# Nanobody mutations against a MmcQ/YjbR family DNA-binding protein from Chryseobacterium sp.

Target sequence: MYEFIQKCCLAGKGVEEDYKREWDAVRYLIGGKMFALVGNYKDGRAILSLKHSPEYGIEIKERYPDIIPGYYLNKTHWSSIFIDGNVPESVVKEMISQSYDLVLKSLSKTVQREIMGV

Starting nanobody, numbered sequentially along the chain: QVQLVESGGGLVQPGRSLRLSCAASGYTVGDVLMAWYRQAPGKQRELVASIDPIGITRYADSVKGRFTISRDNGKNTVYLQMNSLKPEDTAVYYCNVVFEDYWGQGTQVTVSS

The two are predicted to dock like this:
Amino acid sequence: MYEFIQKCCLAGKGVEEDYKREWDAVRYLIGGKMFALVGNYKDGRAILSLKHSPEYGIEIKERYPDIIPGYYLNKTHWSSIFIDGNVPESVVKEMISQSYDLVLKSLSKTVQREIMGV
Amino acid sequence: QVQLVESGGGLVQPGRSLRLSCAASGYTVGDVLMAWYRQAPGKQRELVASIDPIGITRYADSVKGRFTISRDNGKNTVYLQMNSLKPEDTAVYYCNVVFEDYWGQGTQVTVSS
Repeated sequence: MYEFIQKCCLAGKGVEEDYKREWDAVRYLIGGKMFALVGNYKDGRAILSLKHSPEYGIEIKERYPDIIPGYYLNKTHWSSIFIDGNVPESVVKEMISQSYDLVLKSLSKTVQREIMGV
Repeated sequence: QVQLVESGGGLVQPGRSLRLSCAASGYTVGDVLMAWYRQAPGKQRELVASIDPIGITRYADSVKGRFTISRDNGKNTVYLQMNSLKPEDTAVYYCNVVFEDYWGQGTQVTVSS
């Protein structure tokens, strides 16, 4: 559900939301770097794309048919979740949190401190 | 680290052709949504063409039928073939990894007589 996804994405500190009009897509960013993308699959179905480790990506796609390799993005580190699919909300929340943490940790230490308010 | 390097711009007469290249590193061009944008002086950046991971292409109406986006996965390079150039095509052309906001420095295309 879109509202649940938005809530989970915006719960992270320093998150910015923007709308890519040309693509009918919503991005969630920290420090100018995207950690979540709500967009459209080639058939028009809504997808949530999230960053992960290569190992997690392999495991999670084996467990959930509604999680596919990242559609518009690097397939090793990104996966796409069909929003109308059967992936439990607890799994979606975990994947959002993991993606946020990975992107946060990839920022310079100065930017991380600015985001976290220290 | 992602780098995008555009080349192939220049000054040409109306009706001529140019081929732009975007050499990428840090992403495999066949795995991501790649685009060409352009920006004319005093105007906002606009989408020109895109190519997705399965090869589906999209074009702005103003360039449809004249421009062709393609890629060479062996060279990790995206191309924009620009035919029948018009003065209205004058702009800085940027290669872009669409959703992660990686941009090249741009290459100038000037179409004038």

All structures and binding changes described here were predicted by computation rather than measured.

## Step 1: P53Y

P53Y, in the binder's CDR2, was predicted to be deleterious relative to the starting design. The proline had rested against target Y72, whereas the tyrosine lay against target Y71. Binder F99 picked up target L73, but binder D31 and E100 lost their packing against target K75 and L73, respectively. The larger ring may have disturbed the fit along this target loop. The starting design remained the current lead.

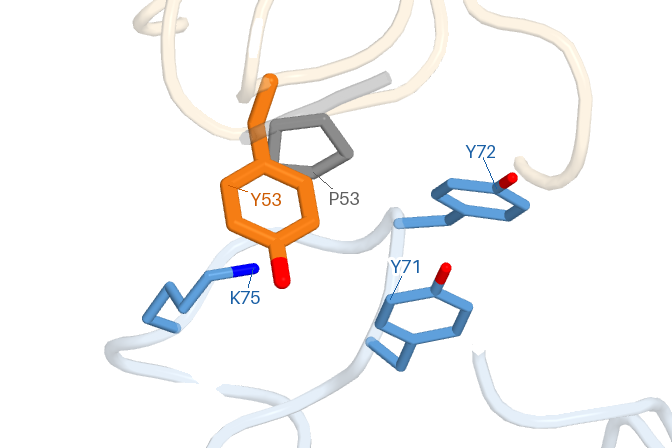
P53Y near target Y71, Y72 and K75, with the old side chain in gray, the new one in orange and target residues in blue. Here and below, any dashes link polar atoms that lie close in one sampled model; the text follows the consensus of the predictions, so the two can differ.

## Step 2: V32W and D101Y

Combining V32W in CDR1 with D101Y in CDR3 had a deleterious predicted effect. Binder V32 had touched target Y72 and L73, and the tryptophan kept only L73. Binder Y101 lay against target R27, L29 and G32, but as an uncharged residue it could not retain the aspartate's salt bridge to R27. Binder D31 also traded its contacts with target K75 for a backbone hydrogen bond to N74. Either mutation could have been responsible, and neither was kept.

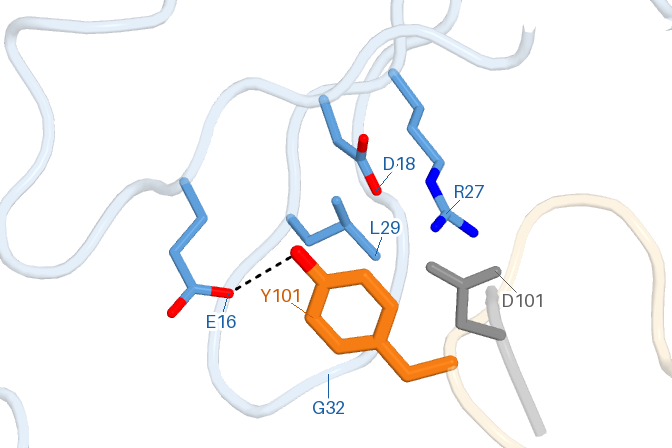
D101Y near target R27, L29 and G32, with the old binder laid onto the new pose.

## Step 3: F99I and Y102T

The CDR3 pair F99I and Y102T was predicted to be strongly deleterious. In the current lead, binder F99 sat among target W23, A25, M34, L37 and Y72, with its backbone hydrogen-bonded to R27, while binder Y102 had no consistent contact. The variant could not be placed reliably on the target. Losing the phenyl ring from that hydrophobic pocket seemed the likelier cause, although the pair did not isolate it.

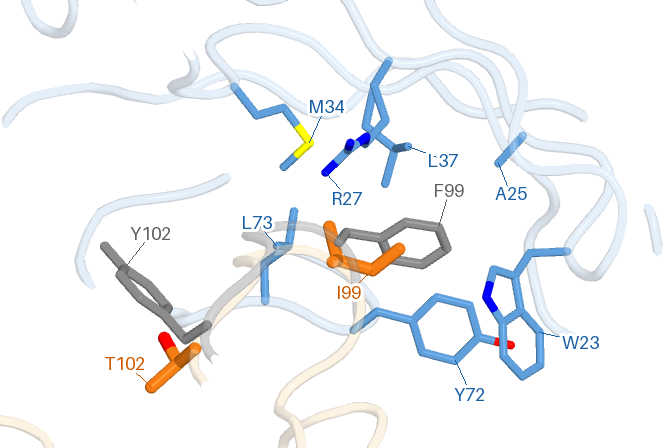
F99I and Y102T, shown with target W23, A25, M34, L37 and Y72.

## Step 4: D101T and Y102F

D101T with Y102F, both in CDR3, also came out as strongly deleterious in the prediction, and the binder's position became uncertain. Threonine lacked the negative charge that had paired binder D101 with target R27. Y102F only removed a hydroxyl from a residue with no stable target contact, so suspicion fell mainly on the missing salt bridge. The current lead was unchanged.

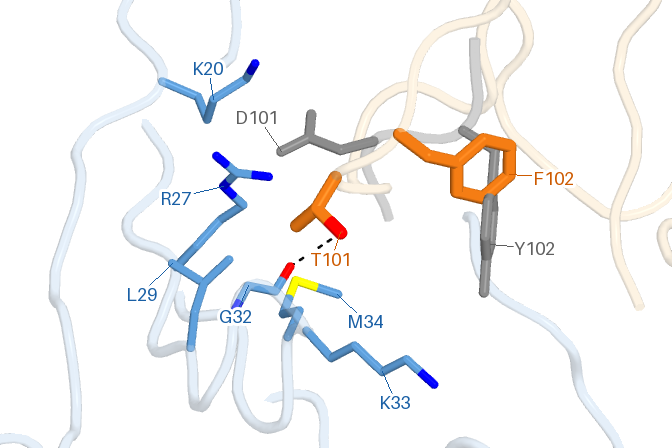
D101T and Y102F, shown with target K20, R27, L29 and M34.

## Step 5: D31F and I54L

D31F in CDR1 and I54L in CDR2 were together predicted to be deleterious. Binder D31 had packed against target K75 and hydrogen-bonded to it through its own backbone, but the phenylalanine merely grazed Y72, L73 and K75. Binder L54 only brushed target K42, where isoleucine had packed. Both sites loosened, suggesting that hydrophobic bulk was no substitute for fit. The pair was dropped.

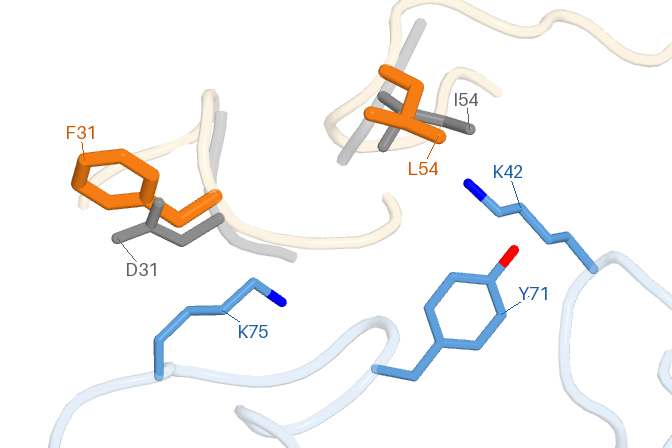
D31F and I54L near target K42, Y71 and K75.

## Step 6: S50R and F99D

For S50R in CDR2 with F99D in CDR3, the predicted effect was highly deleterious, and no dependable binding arrangement emerged. Binder S50 had lightly touched target W23, and arginine may have been too large for that space. Aspartate at binder position 99 would have put a charge among target A25, M34 and L37, where shedding its water would be costly. Neither mutation was retained.

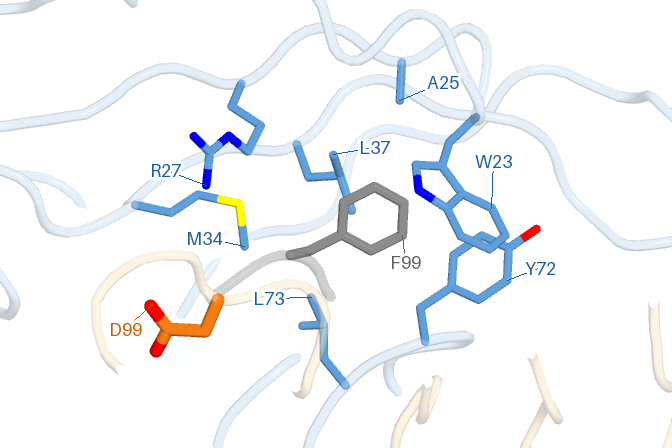
F99D among target W23, A25, M34, L37 and Y72, with the variant laid onto the earlier design's pose.

## Step 7: P53A and V98T

The prediction for P53A in CDR2 plus V98T in CDR3 was deleterious. Alanine lost the contact that binder P53 had made with target Y72, and binder E100 came away from target L73. Binder T98 still lay against target W23, though with a hydroxyl replacing one of valine's methyl groups. Both mutations plausibly reduced nonpolar contact with the target's aromatic rings. The starting design stayed in place.

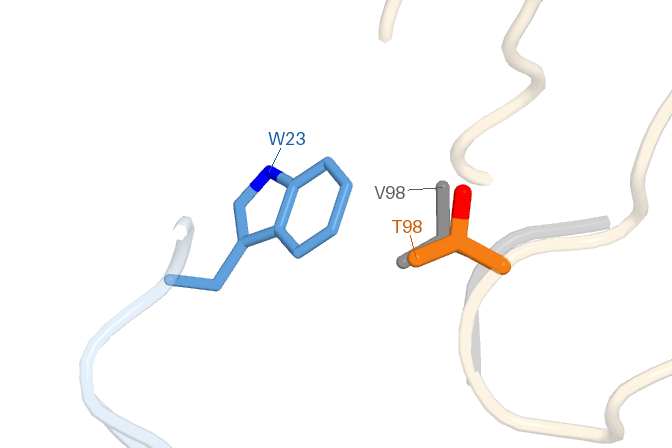
V98T beside target W23.

## Step 8: F99V

On its own, F99V in CDR3 was predicted to be strongly deleterious. The phenylalanine had reached target W23, A25, M34, L37 and Y72, whereas the valine variant had no trustworthy placement. This tied the loss to binder position 99 alone and matched the isoleucine and aspartate variants. Hydrophobicity was apparently not enough, and the pocket seemed to need the size and flat shape of the ring. F99 stayed.

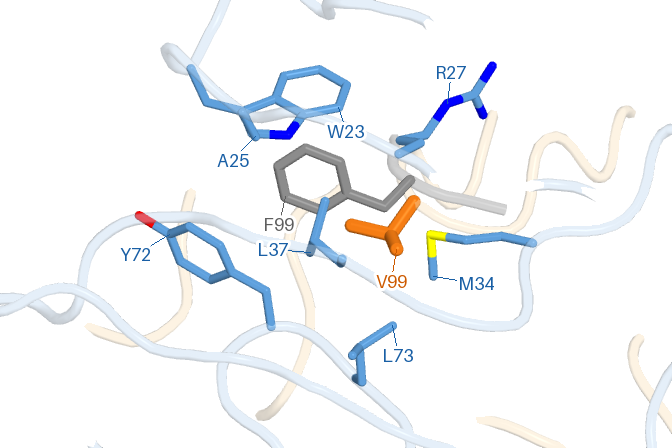
F99V, shown with target W23, A25, M34, L37 and Y72.

## Step 9: T28I and I56R

T28I in CDR1 with I56R in CDR2 was predicted to be beneficial. Binder position 28 had no lasting target contact before or after. Binder I56 had none either, but the longer arginine reached the backbone of target K42 and formed a hydrogen bond. Binder D31 exchanged its hydrogen bond to target K75 for one between its backbone and that of Y72. The arginine offered the more visible explanation, though it was not tested alone. Both mutations entered the current lead.

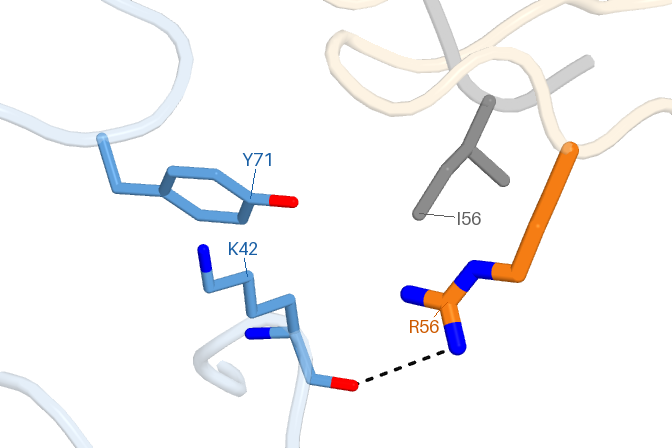
I56R near target K42 and Y71.

## Step 10: R58L

A beneficial effect was predicted for R58L in CDR2. Binder R58 had packed against target E22 and hydrogen-bonded to its backbone, while leucine made only glancing contact. However, binder framework residue L47 now packed against E22, and binder S50 gained a hydrogen bond to target W23. The shorter side chain may have let its neighbors settle against this target loop, outweighing the lost bond. R58L was carried forward.

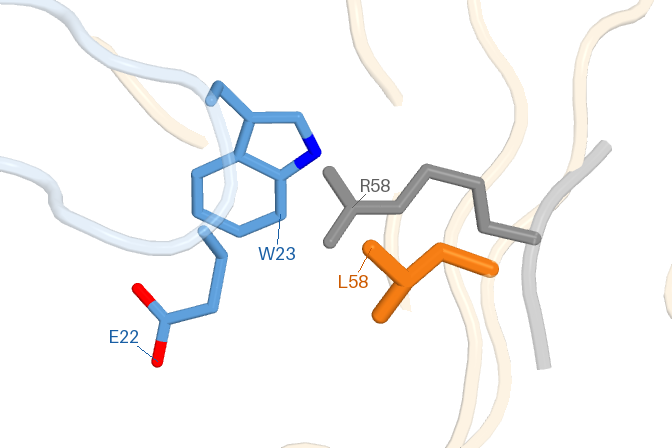
R58L beside target E22 and W23.

## Step 11: V98P

V98P in CDR3 was deleterious in the prediction. Proline lay against target W23 just as valine had, so the contacts did not explain the result. Proline restricts the backbone and lacks an amide hydrogen, which might have strained the loop next to binder F99. Valine was retained.

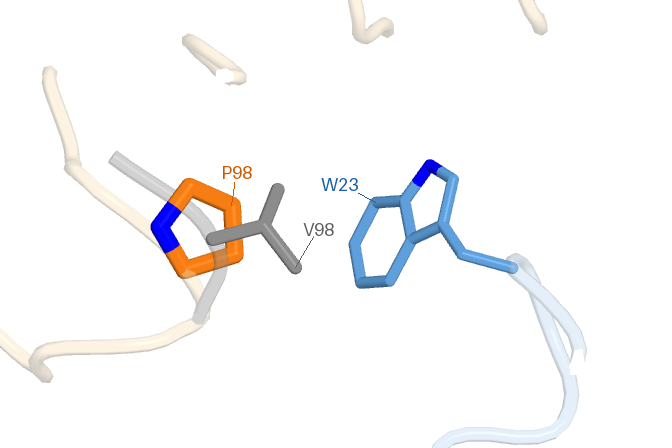
V98P beside target W23.

## Step 12: F99Y and E100G

Together, the CDR3 mutations F99Y and E100G were predicted to be deleterious. Binder Y99 kept target A25, M34, L37 and Y72, but lost contact with K20, W23 and R27, including the backbone hydrogen bond. Glycine gave up the packing of binder E100 against target L73 and W78, and the salt bridge from binder D101 to target R27 disappeared. The ring still occupied the pocket, but the added hydroxyl or the flexible glycine may have unsettled the loop. Both were discarded.

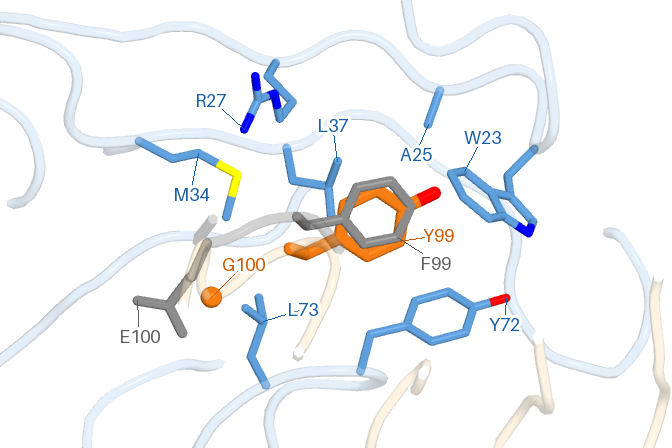
F99Y and E100G, shown with target W23, R27, M34, Y72 and L73.

## Step 13: V32N and L33I

In CDR1, V32N with L33I gave a deleterious prediction. Binder N32 kept valine's contact with target Y72 and replaced packing against L73 with a hydrogen bond to its backbone. Binder I33 touched target W23 and Y72 as leucine had, but binder S50 lost its hydrogen bond to W23. The differently branched isoleucine may have disturbed that ring, although the asparagine could not be ruled out. The current lead stood.

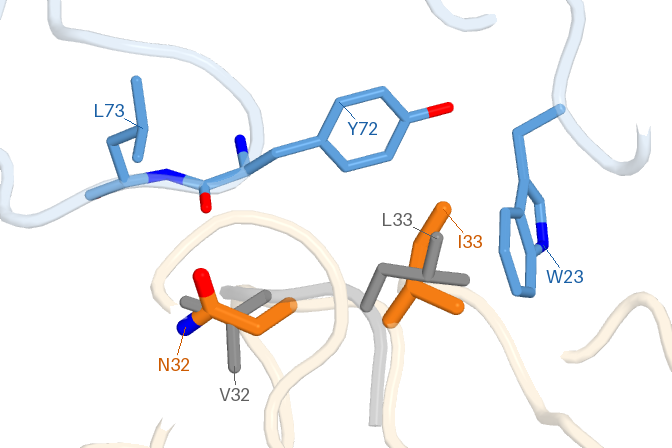
V32N and L33I near target W23, Y72 and L73.

## Step 14: V32S and G55A

V32S in CDR1 and G55A in CDR2 were jointly predicted to be beneficial. Binder V32 had packed against target Y72 and L73, whereas serine only skimmed Y72. Neither glycine nor alanine at binder position 55 held a target contact. The contacts therefore did not account for the gain, which might have come from a change in loop shape. Both mutations joined the current lead.

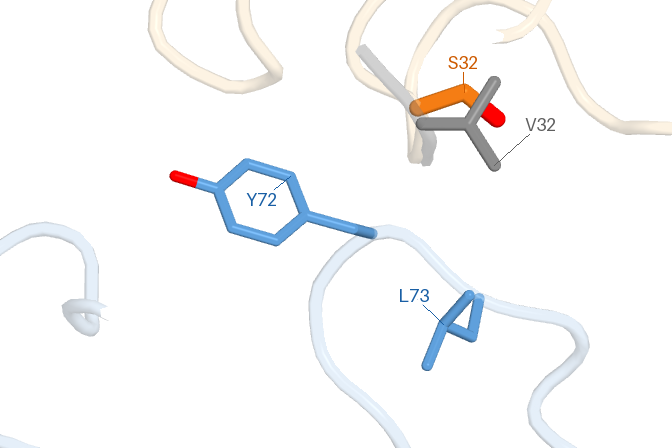
V32S near target Y72 and L73.

## Step 15: I54V and R56I

The CDR2 pair I54V and R56I had a deleterious predicted outcome. Binder V54 still packed against target K42, despite being one carbon smaller. Binder R56 by now only grazed target Y41 and K42, and restoring isoleucine removed even that. The result fitted a benefit from arginine's reach, but the smaller residue at position 54 could also have contributed. Neither was adopted.

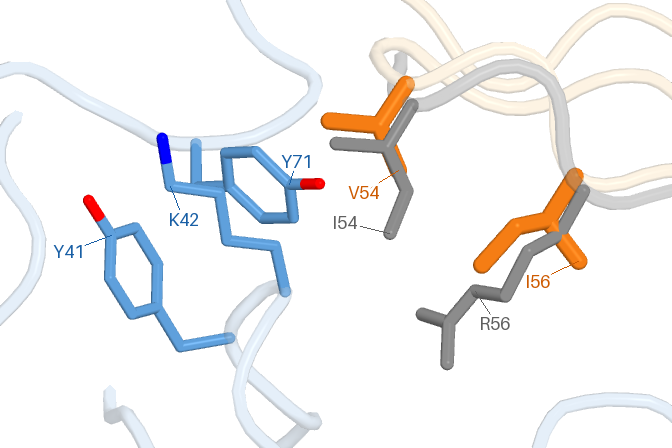
I54V and R56I near target Y41, K42 and Y71.

## Step 16: D31E and P53I

D31E in CDR1 with P53I in CDR2 was predicted to be severely deleterious. Binder E31 kept the negative charge and the packing against target K75, but lost the backbone hydrogen bond to Y72. Binder I53 touched target Y71 and Y72 as proline had, and binder D52 and L58 gained contacts with target Y72 and W23, respectively. The missing bond and the loss of proline's rigidity were possible causes, though the contacts did not clearly explain so large a drop. The pair was rejected.

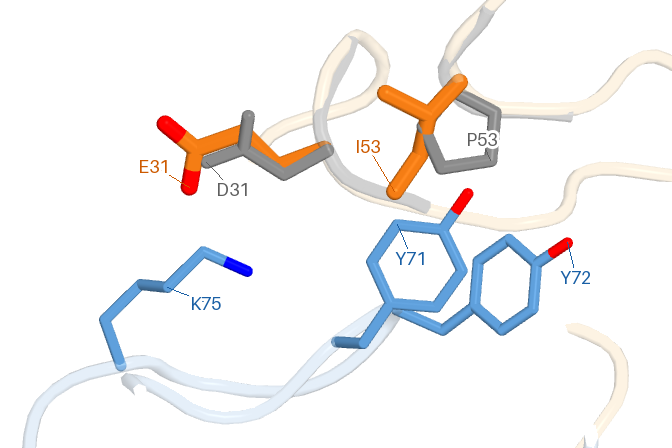
D31E and P53I near target Y71, Y72 and K75.

## Step 17: S50I and L58T

A strongly deleterious effect was predicted for S50I with L58T, both in CDR2. Binder I50 still packed against target W23 but could not make serine's hydrogen bond, and binder T58 lost leucine's light contact with E22 and W23. The binder shifted on the target: its L47 left E22 and W23, and the backbone bond to target Y72 passed from binder D31 to L33. A bulkier residue beside W23 may have forced this movement. The current lead was kept.

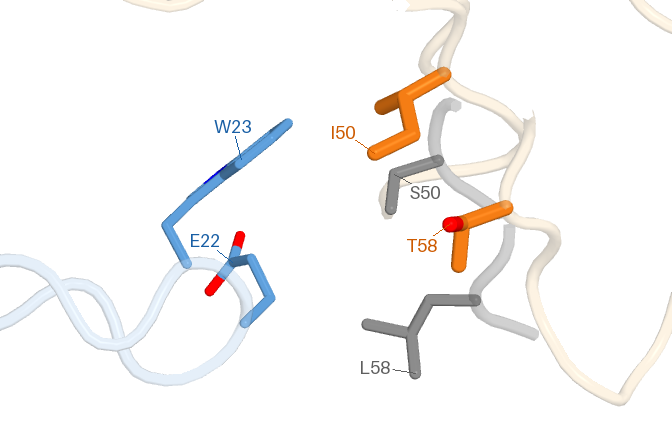
S50I and L58T beside target E22 and W23.

## Step 18: D101Y

D101Y alone, in CDR3, was predicted to be strongly deleterious. The salt bridge from binder D101 to target R27 gave way to a faint contact with target G32. The penalty was larger than in step 2, where the tyrosine had packed against the target in a different binder background. Along with the threonine variant, this pointed to a need for negative charge opposite R27. Aspartate stayed.

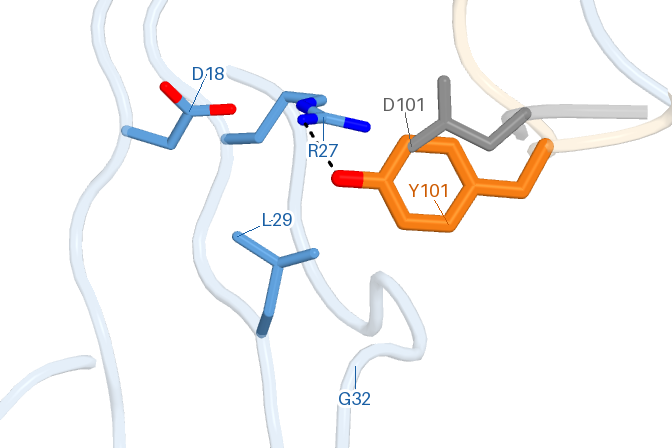
D101Y near target D18, R27, L29 and G32.

## Step 19: D31I and P53I

Pairing D31I in CDR1 with P53I in CDR2 produced a strongly deleterious prediction. Binder I31 packed against target K75 but lost the backbone hydrogen bond to Y72. Binder I53 retained target Y71 and Y72, and binder D52 gained Y72. The resemblance to step 16 made the shared P53I a suspect, but binder D31 was replaced both times, so their effects could not be separated. Neither mutation was kept.

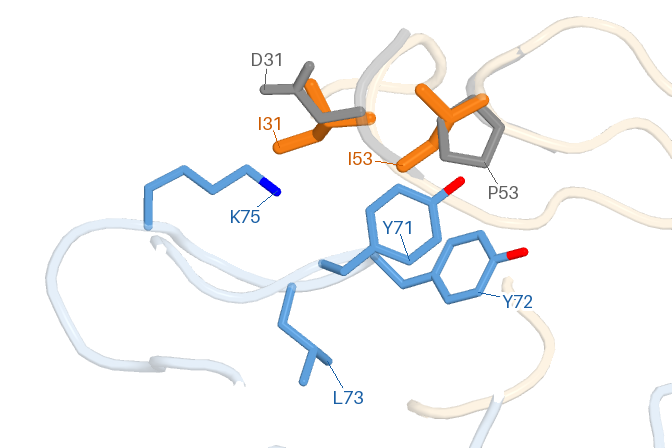
D31I and P53I near target Y71, Y72, L73 and K75.

## The final design and what the target favors

The best design was the lead from step 14, carrying T28I, V32S, G55A, I56R and R58L. Its interface was modelled with confidence, and it was predicted to bind far better than the starting design.

Final sequence: QVQLVESGGGLVQPGRSLRLSCAASGYIVGDSLMAWYRQAPGKQRELVASIDPIARTLYADSVKGRFTISRDNGKNTVYLQMNSLKPEDTAVYYCNVVFEDYWGQGTQVTVSS

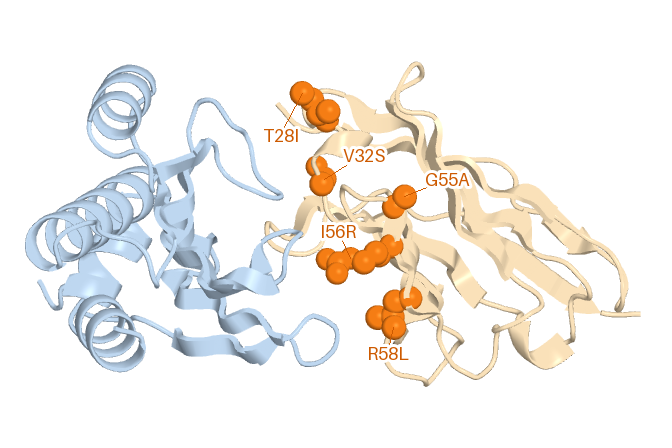
The final complex, with the target in pale blue, the binder in pale orange and side chains that differ from the start as orange spheres.

The predictions favored a CDR3 anchored by two residues, each supported by a single mutation. Binder F99 set a phenyl ring among target K20, A25, M34, L37 and Y72, while binder D101 supplied a negative charge for target R27. Smaller residues at position 99 and uncharged ones at 101 accompanied some of the largest predicted losses.

Around target W23, the predictions favored nonpolar packing from binder L33, L47 and V98, with a small hydrogen-bonding serine at 50 and leucine over arginine at 58. Along target Y71 to K75, they favored the compact binder P53, the packing of E100 against L73, and backbone hydrogen bonding from Y27 and D31 to target Y72. Binder I54 and R56 suited the edge near target K42, although the evidence for these, as for I28, S32 and A55, came only from paired mutations.

The predictions argued against proline at binder position 98, bulk at 50 or 53, and replacing D31, F99 or D101. They favored keeping the anchors intact and adjusting the surrounding CDR1 and CDR2 residues for fit.